Biochemist: The target is lysozyme: MSALPREIPDAAAELVMAWEGRRLEAYRDSGGVWTIGFGHTAPGFGKGFKISLVIALAWLLEDLQIAAERLEKRIGREVVDRLTDNQYAALLSFVFNLGAGADWTIWKLLREGRFDEVPNQMARFVHAGGVKLKGLVNRRAAEIQLWRSGPT

The starting minibinder is: VKEFDKDEFDFDLDFDDDEPPIIKLLKMVRFILKFIKYLKKKDPNVDDDEASDKLEKIAEKVLSGKIKDKKEIQREFSDAYKELMEAAKKKKR

A model of the two together, with the target as the first chain:
């Protein structure tokens, strides 16, 4: 077992970039939150704020690393190491989008090795502000497809 | 304020050949941005425009798939790093 963090696969960055989009000028997301880069949110920016592509990429890496830390906190490094790269990438995109609520059933399933039940739990996370969003349904479907496409 | 510690910035620019290309790009971008910040802390007049332009061009090539060769990615980042070192030296002379 390596003392170093598990390497983030390219598939995670690709999936997040595809679903967050690239925006070099700040915009409000569907929840009214000021957003920039590849889905990055932080205090201190608003209308007219701009960044370079290289800053957006640096923030993408930081945000992916935070997602990885949150996932590992929930399921432990031993479980993280049992995931395929595609399964890991799918969960990183999931956590990147949603965070990692402590009481979510998906973490218990993962800790118990019940990986075949994970897609059904991912599919439940399609609401924002109590409203089912087509964009979230489609994003979960893409994450589930990636989860299922990993090596057996 | 602590002086530049070459050991802190003696990151291996020759990243592992097993690293995925997009993640390699992201790590190299972070490294160069931290280095620019460090140089500007010591001398705010350091001109990083050419290096920054090179970084953006490299990033677009990797993200578009025009460059996938890990050695070519490495070489282009090394060029941007050398540009920053030369800019810092010119201000001291």
């Amino acid at each position: 077992m390596s003392a170093l963090p598990r390497e983030i696969p390219d598939a995670a960055a690709e999936l997040v970039m595809a679903w967050e989009g690239r925006r070099l000028e700040a915009y409000r997301d569907s929840g009214g939150v000021w957003t920039i880069g590849f889905g990055h949110t932080a205090p201190g920016f608003g209308k007219g704020f701009k960044i370079s592509l290289v800053i957006a990429l640096a923030w993408l890496l930081e945000d992916l690393q935070i997602a990885a830390e949150r996932l590992e906190k929930r399921i432990g490094r031993e479980v993280v190491d049992r995931l395929t790269d595609n399964q890991y990438a799918a969960l990183l995109s999931f956590v990147f989008n949603l965070g990692a609520g402590a009481d979510w059933t998906i973490w218990k399933l993962l800790r118990e090795g019940r990986f075949d039940e994970v897609p059904n739990q991912m599919a439940r996370f399609v609401h924002a502000g109590g409203v089912k969003l087509k964009g979230l349904v489609n994003r979960r479907a893409a994450e589930i497809q990636l989860w299922r496409s990993g090596p057996t | 304020v602590k002086e530049f510690d070459k050991d802190e910035f003696d990151f291996d620019l020759d990243f592992d050949d097993d690293e995925p290309p997009i993640i390699k790009l992201l790590k190299m971008v972070r490294f160069i941005l931290k280095f620019i910040k460090y140089l500007k802390k010591k001398d705010p007049n350091v001109d990083d425009d050419e290096a920054s332009d090179k970084l953006e061009k490299i990033a677009e090539k990797v993200l578009s798939g025009k460059i996938k060769d890990k050695k070519e990615i490495q070489r282009e980042f090394s060029d941007a790093y050398k540009e920053l070192m030369e800019a810092a030296k010119k201000k001291k002379r």

None of these binders has been made or assayed, so all structures and binding effects are predictions.

What does p.Ile32Phe + p.Leu33Val do in the binder's first helix?

Structural biologist: Ile32 has no steady target contact, while Leu33 rests on the target's Val54 and Ile55. The pair outperforms the start in silico and becomes the current lead. Val33 keeps those partners and adds lysozyme's Ala58, and binder Glu56 now meets its Leu53. Phe32 makes no lasting contact. The smaller valine may let the helices settle together, though neither replacement is tested alone.

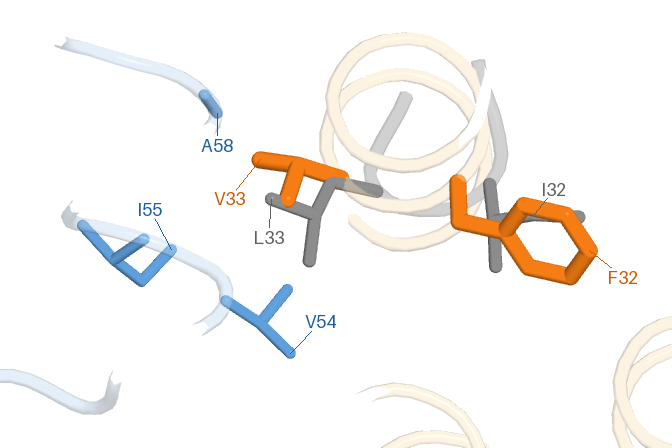
Binder p.Ile32Phe + p.Leu33Val beside target Val54, Ile55 and Ala58, with old side chains gray, new ones orange and target residues blue. The close-ups each come from a single predicted structure, whose polar contacts are dashed; the discussion ignores those that don't recur across predictions.

Biochemist: How about p.Leu55Phe + p.Leu63Phe, in the second helix?

Structural biologist: Leu55 grazes the target's Val54, and Leu63 sits against its Met17 and Leu57. The modelled interface deteriorates sharply. The binder docks differently, with Phe55 on Val54 and Phe63 on target Leu53. The rings may be too bulky for the original fit, so both leucines stay.

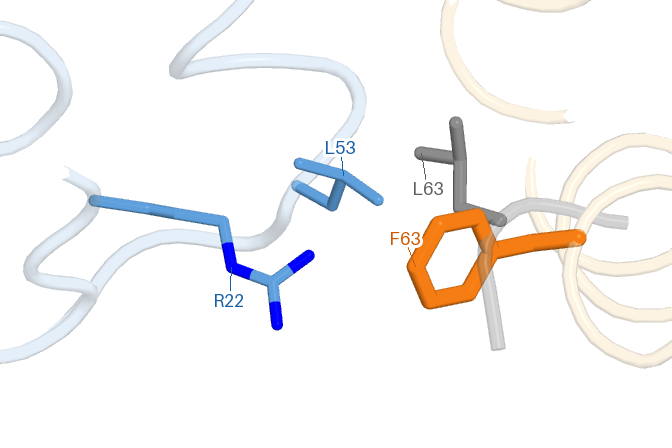
Binder p.Leu63Phe with target Arg22 and Leu53, the old binder laid onto the new pose.

Biochemist: And p.Ile22Leu + p.Arg30Lys, in the first helix?

Structural biologist: Ile22 lies on the target's Asp10 and Glu14, its backbone hydrogen-bonding to Asp10. Arg30 covers target Ala58 and Leu61 and hydrogen-bonds to Gln65. The variant performs much like the current lead in silico and is not kept. Those contacts survive, with Leu22 adding lysozyme's Ala13 and Lys30 its Glu62. Similar side chains apparently do similar jobs.

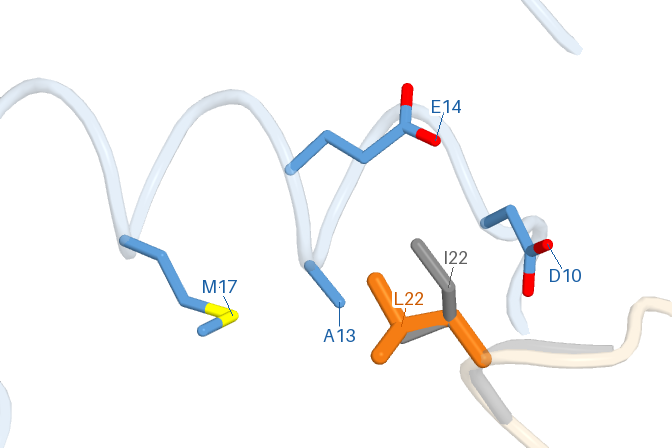
Binder p.Ile22Leu with target Asp10, Ala13, Glu14 and Met17.

Biochemist: What happens with p.Arg30Ile + p.Glu56Ile?

Structural biologist: Arg30 spans the target's Ala58, Leu61 and Gln65, while Glu56, in the binder's second helix, touches target Leu53. This pair underperforms badly in silico and is dropped. No reliable binding arrangement emerges. Trading two charged, hydrogen-bonding side chains for branched hydrocarbons could disturb recognition or the binder's own fold.

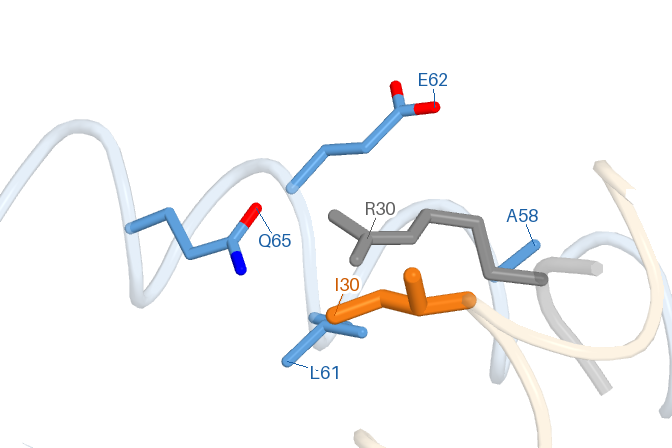
Binder p.Arg30Ile with target Ala58, Leu61, Glu62 and Gln65, the variant laid onto the earlier design's pose.

Biochemist: The next round is p.Pro20Gly + p.Ile23Phe + p.Val29Ser. What do those residues touch?

Structural biologist: Pro20, in the loop before the first helix, meets the target's Glu7 and Asp10. Within that helix, Ile23 touches target Ile8 and makes a backbone hydrogen bond to Asp10, while Val29 faces Val54, Leu57 and Ala58. The modelled interface improves, and this becomes the current lead.

Phe23 keeps the old contacts and also reaches lysozyme's Glu7 and Leu61. Ser29 retains valine's partners, and Gly20 only brushes Asp10. Binder Leu25 gains target Leu57, while binder Lys27 loses Leu61 and a salt bridge to Glu7. The ring's wider coverage may help, but credit belongs to the trio.

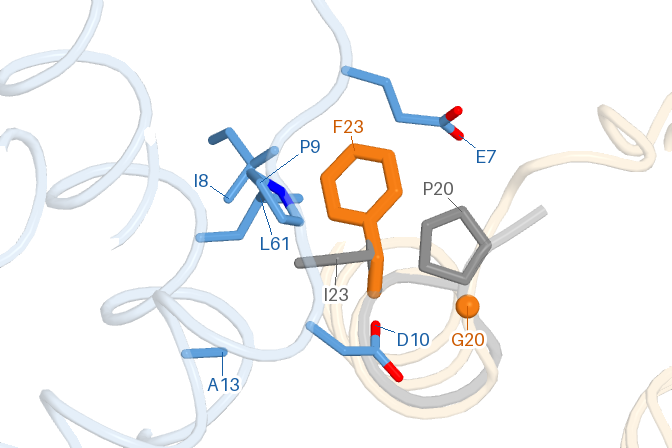
Binder p.Pro20Gly + p.Ile23Phe with target Glu7, Ile8, Pro9, Asp10, Ala13 and Leu61.

Biochemist: What about p.Glu19Ser + p.Arg30Ala?

Structural biologist: The binder's loop residue Glu19 sits near the target's like-charged Glu7, and Arg30 contacts its Leu61 and Gln65. In silico the variant underperforms by a wide margin, so it is discarded. Ser19 hydrogen-bonds to Glu7, but Ala30 reaches only target Ala58, and binder Ser29 loses Val54. Those losses might matter, although the cause isn't isolated.

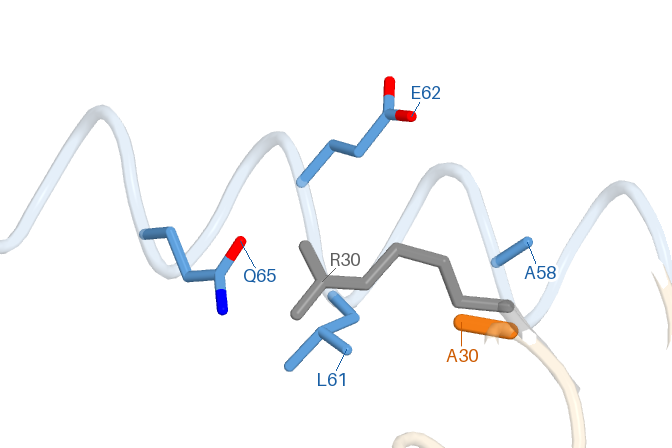
Binder p.Arg30Ala with target Ala58, Leu61, Glu62 and Gln65.

Biochemist: Then how does p.Arg30Ala + p.Met85Tyr fare?

Structural biologist: Arg30 again starts on the target's Leu61 and Gln65, while Met85, in the binder's third helix, has no steady contact. The modelled interface holds level, and the current lead stays. Ala30 again touches only target Ala58, and Tyr85 stays off the interface. So arginine looks dispensable here, and the previous drop may reflect Ser19 or its combination with Ala30.

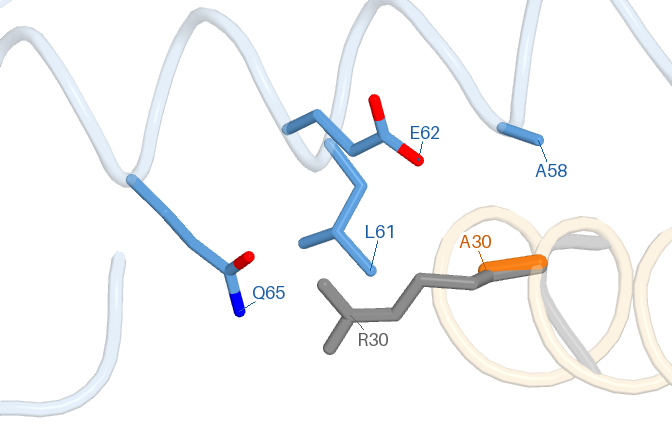
Binder p.Arg30Ala beside target Ala58, Leu61, Glu62 and Gln65.

Biochemist: What comes of p.Leu13Pro + p.Leu25Ala + p.Lys90Ile?

Structural biologist: Leu13 and Lys90 lie in binder loops without stable target contacts, while Leu25, in the first helix, leans on target Leu57. The modelled interface deteriorates severely, and the set is rejected. The prediction finds no convincing docking. Alanine may leave a hydrophobic gap, but proline's backbone constraint or the lost lysine charge could also contribute.

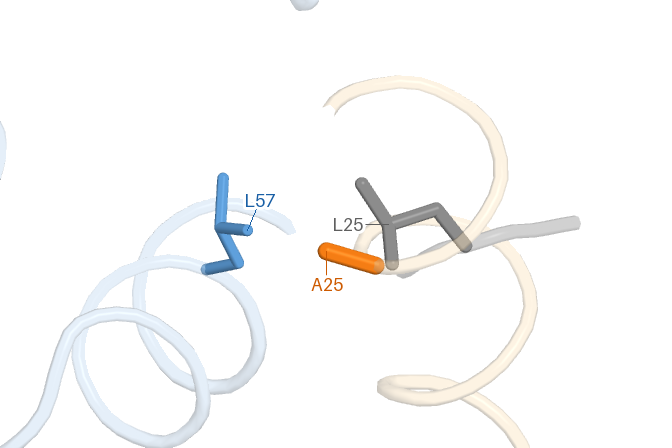
Binder p.Leu25Ala with target Leu57.

Biochemist: And p.Phe4Leu + p.Asp48Thr?

Structural biologist: Neither Phe4, in the binder's opening loop, nor Asp48, in its second helix, steadily touches lysozyme. The variant outperforms the current lead in silico and takes its place. The new residues make no steady contact either, though binder Lys27 regains target Leu61. The contacts don't really explain this gain.

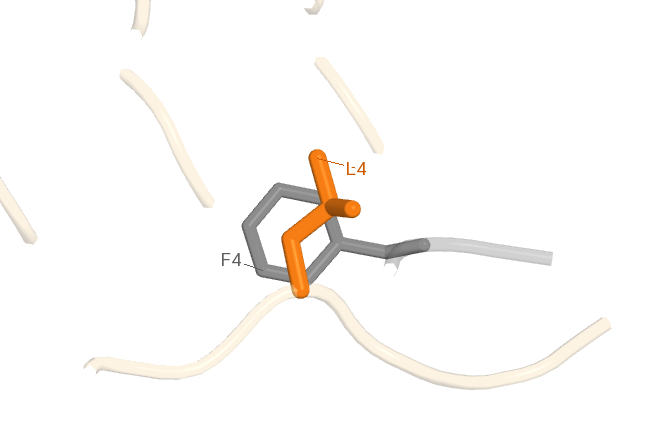
Binder p.Phe4Leu, with no target residue close enough to draw.

Biochemist: How does p.Asp16Arg + p.Phe23Arg compare?

Structural biologist: Asp16, in a binder loop, touches the target's Glu7 despite their shared charge. Phe23 covers target Glu7, Ile8 and Leu61, with its backbone bonded to Asp10. It is a draw in silico, so neither is adopted. Arg16 loses contact. Arg23 gives up Leu61 but keeps Glu7 and the Asp10 bond, and hydrogen-bonds to Ile8's backbone. Binder Lys27 recovers its Glu7 salt bridge, so polar gains may offset lost packing.

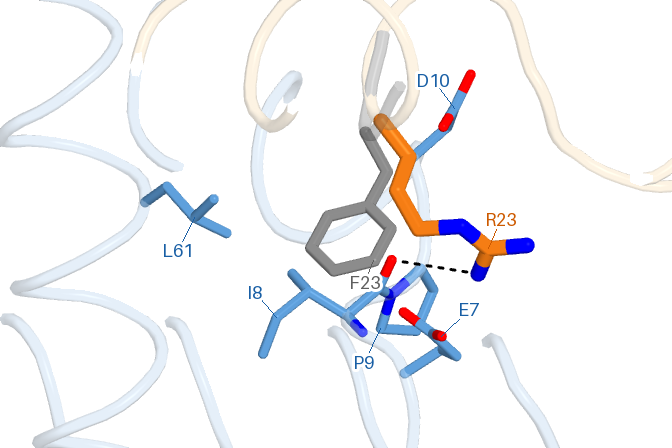
Binder p.Phe23Arg with target Glu7, Ile8, Pro9, Asp10 and Leu61.

Biochemist: Back in the second helix, what does p.Leu55Gly + p.Glu56Arg do?

Structural biologist: Leu55 just skims the target's Val54. Glu56 now nestles against its Ser52, Leu53 and Val54, hydrogen-bonding to Ser52 and the backbone of the other two. The pair heavily underperforms in silico and is set aside, with no trustworthy pose. Glutamate plausibly caps the start of that target helix, accepting hydrogen bonds as arginine's side chain cannot. Glycine may also loosen the binder's helix.

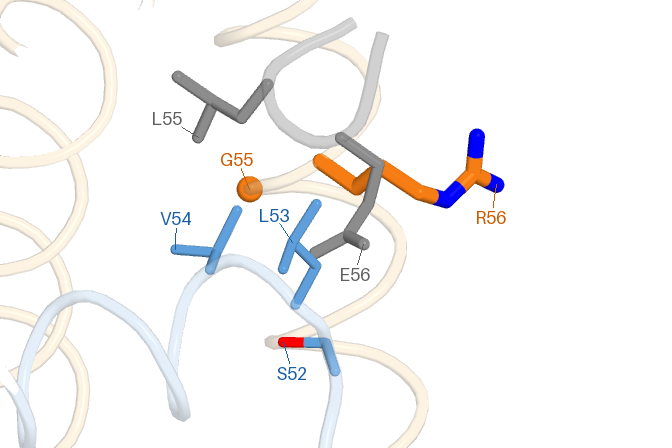
Binder p.Leu55Gly + p.Glu56Arg with target Ser52, Leu53 and Val54.

Biochemist: What of p.Asp16Asn + p.Phe23Leu?

Structural biologist: Asp16 adjoins the target's Glu7, and Phe23 contacts its Glu7, Ile8, Asp10 and Leu61. The modelled interface neither improves nor deteriorates appreciably, leaving the current lead in place. Asn16 hydrogen-bonds to Glu7, Leu23 loses only Leu61, and binder Lys27 again pairs with Glu7. The ring seems replaceable in this setting.

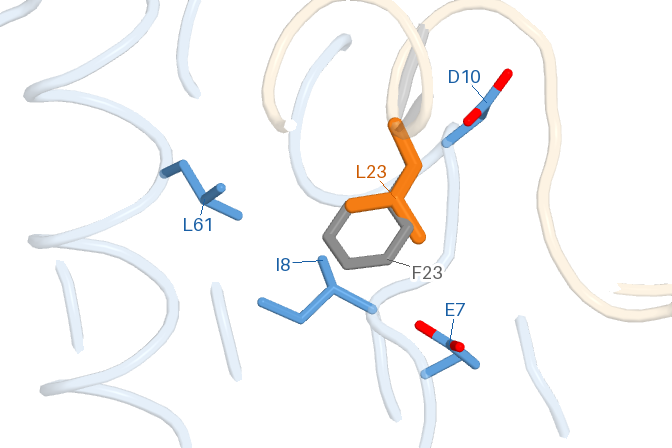
Binder p.Phe23Leu with target Glu7, Ile8, Asp10 and Leu61.

Biochemist: And p.Asp16Glu + p.Phe23Glu?

Structural biologist: Both old residues touch the target's Glu7, with Phe23 also meeting its Ile8, Asp10 and Leu61. Performance in silico is about unchanged, and the pair isn't retained. Both glutamates sit near Glu7's negative charge, yet Glu23 keeps the Asp10 bond and hydrogen-bonds to Ile8's backbone. Binder Lys27 bridges to Glu7, while Val33 loses target Ala58. Position 23's tolerance may come from its backbone bond, which every variant there preserves.

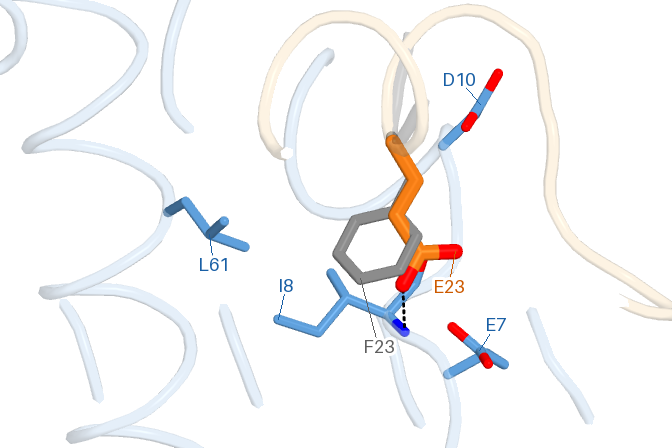
Binder p.Phe23Glu with target Glu7, Ile8, Asp10 and Leu61.

Biochemist: How does the binder take p.Pro21Asn + p.Glu60Met?

Structural biologist: Pro21, opening the first helix, lightly touches the target's Asp10. Glu60, in the second, forms a salt bridge with target Arg22 and rests on Leu53. The variant roughly ties in silico and isn't carried forward. Met60 loses the bridge and hardly meets Leu53, but Asn21 bonds to Asp10 through a backbone amide hydrogen that proline lacks, perhaps compensating.

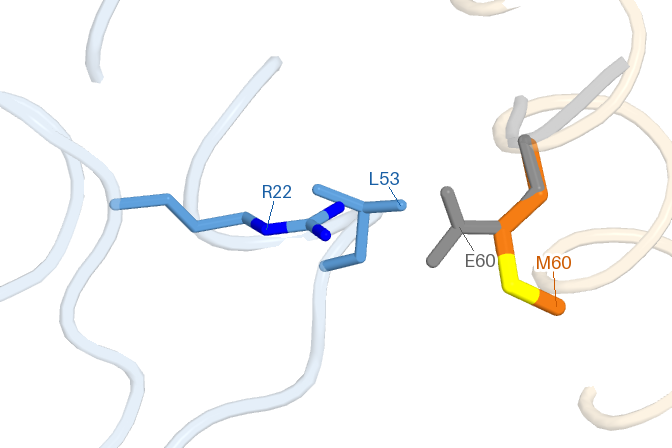
Binder p.Glu60Met with target Arg22 and Leu53.

Biochemist: What about p.Asp16Lys + p.Pro21Lys + p.Lys27Ile?

Structural biologist: Asp16 touches the target's Glu7, Pro21 grazes its Asp10, and Lys27, in the first helix, lies on its Leu61. The modelled interface is essentially as good as before, so the current lead stands. Lys16 makes no steady contact, Lys21 adds a backbone bond to Asp10, and Ile27 keeps Leu61. Position 27's packing apparently needs no charge.

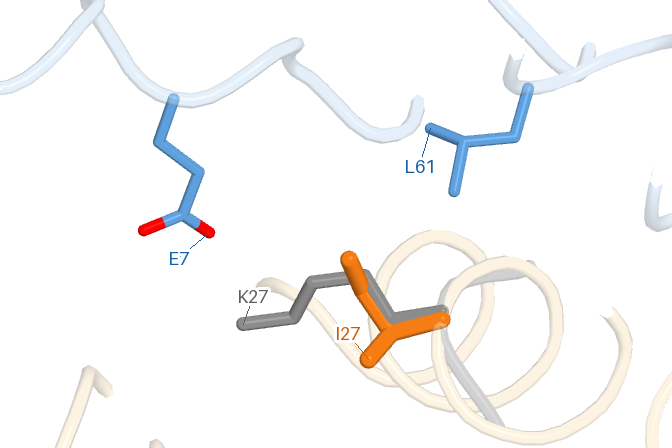
Binder p.Lys27Ile with target Glu7 and Leu61.

Biochemist: Which design comes out best overall?

Structural biologist: The one from round nine, carrying p.Phe4Leu + p.Pro20Gly + p.Ile23Phe + p.Val29Ser + p.Ile32Phe + p.Leu33Val + p.Asp48Thr. It far outperforms the start in silico, with a confidently predicted interface.

Its sequence is: VKELDKDEFDFDLDFDDDEGPIFKLLKMSRFFVKFIKYLKKKDPNVDTDEASDKLEKIAEKVLSGKIKDKKEIQREFSDAYKELMEAAKKKKR

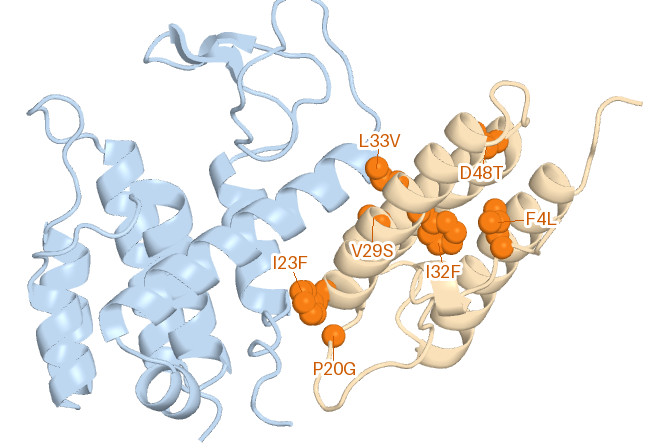
The whole final complex, target pale blue and binder pale orange, with side chains that differ from the start as orange spheres.

Biochemist: So what does this target want from a binder?

Structural biologist: The predictions favor two helices covering lysozyme's hydrophobic stretch from Leu53 to Leu61. On the binder, that means leucines at 25, 26 and 63, with compact residues such as Ser29, Val33 and Ala59. They also favor binder Glu56 hydrogen-bonding around target Ser52, and the backbone of binder residues 22 and 23 facing target Asp10.

Phenylalanine serves at binder position 23, though leucine, arginine and glutamate are tolerated alongside replacements at 16. Binder positions 27, 30 and 60 can lose their charge in some combinations.

The changes to avoid, each seen only with other replacements, are phenylalanine at binder 55 and 63, glycine at 55, alanine at 25, isoleucine or arginine at 56, and serine at 19 with alanine at 30.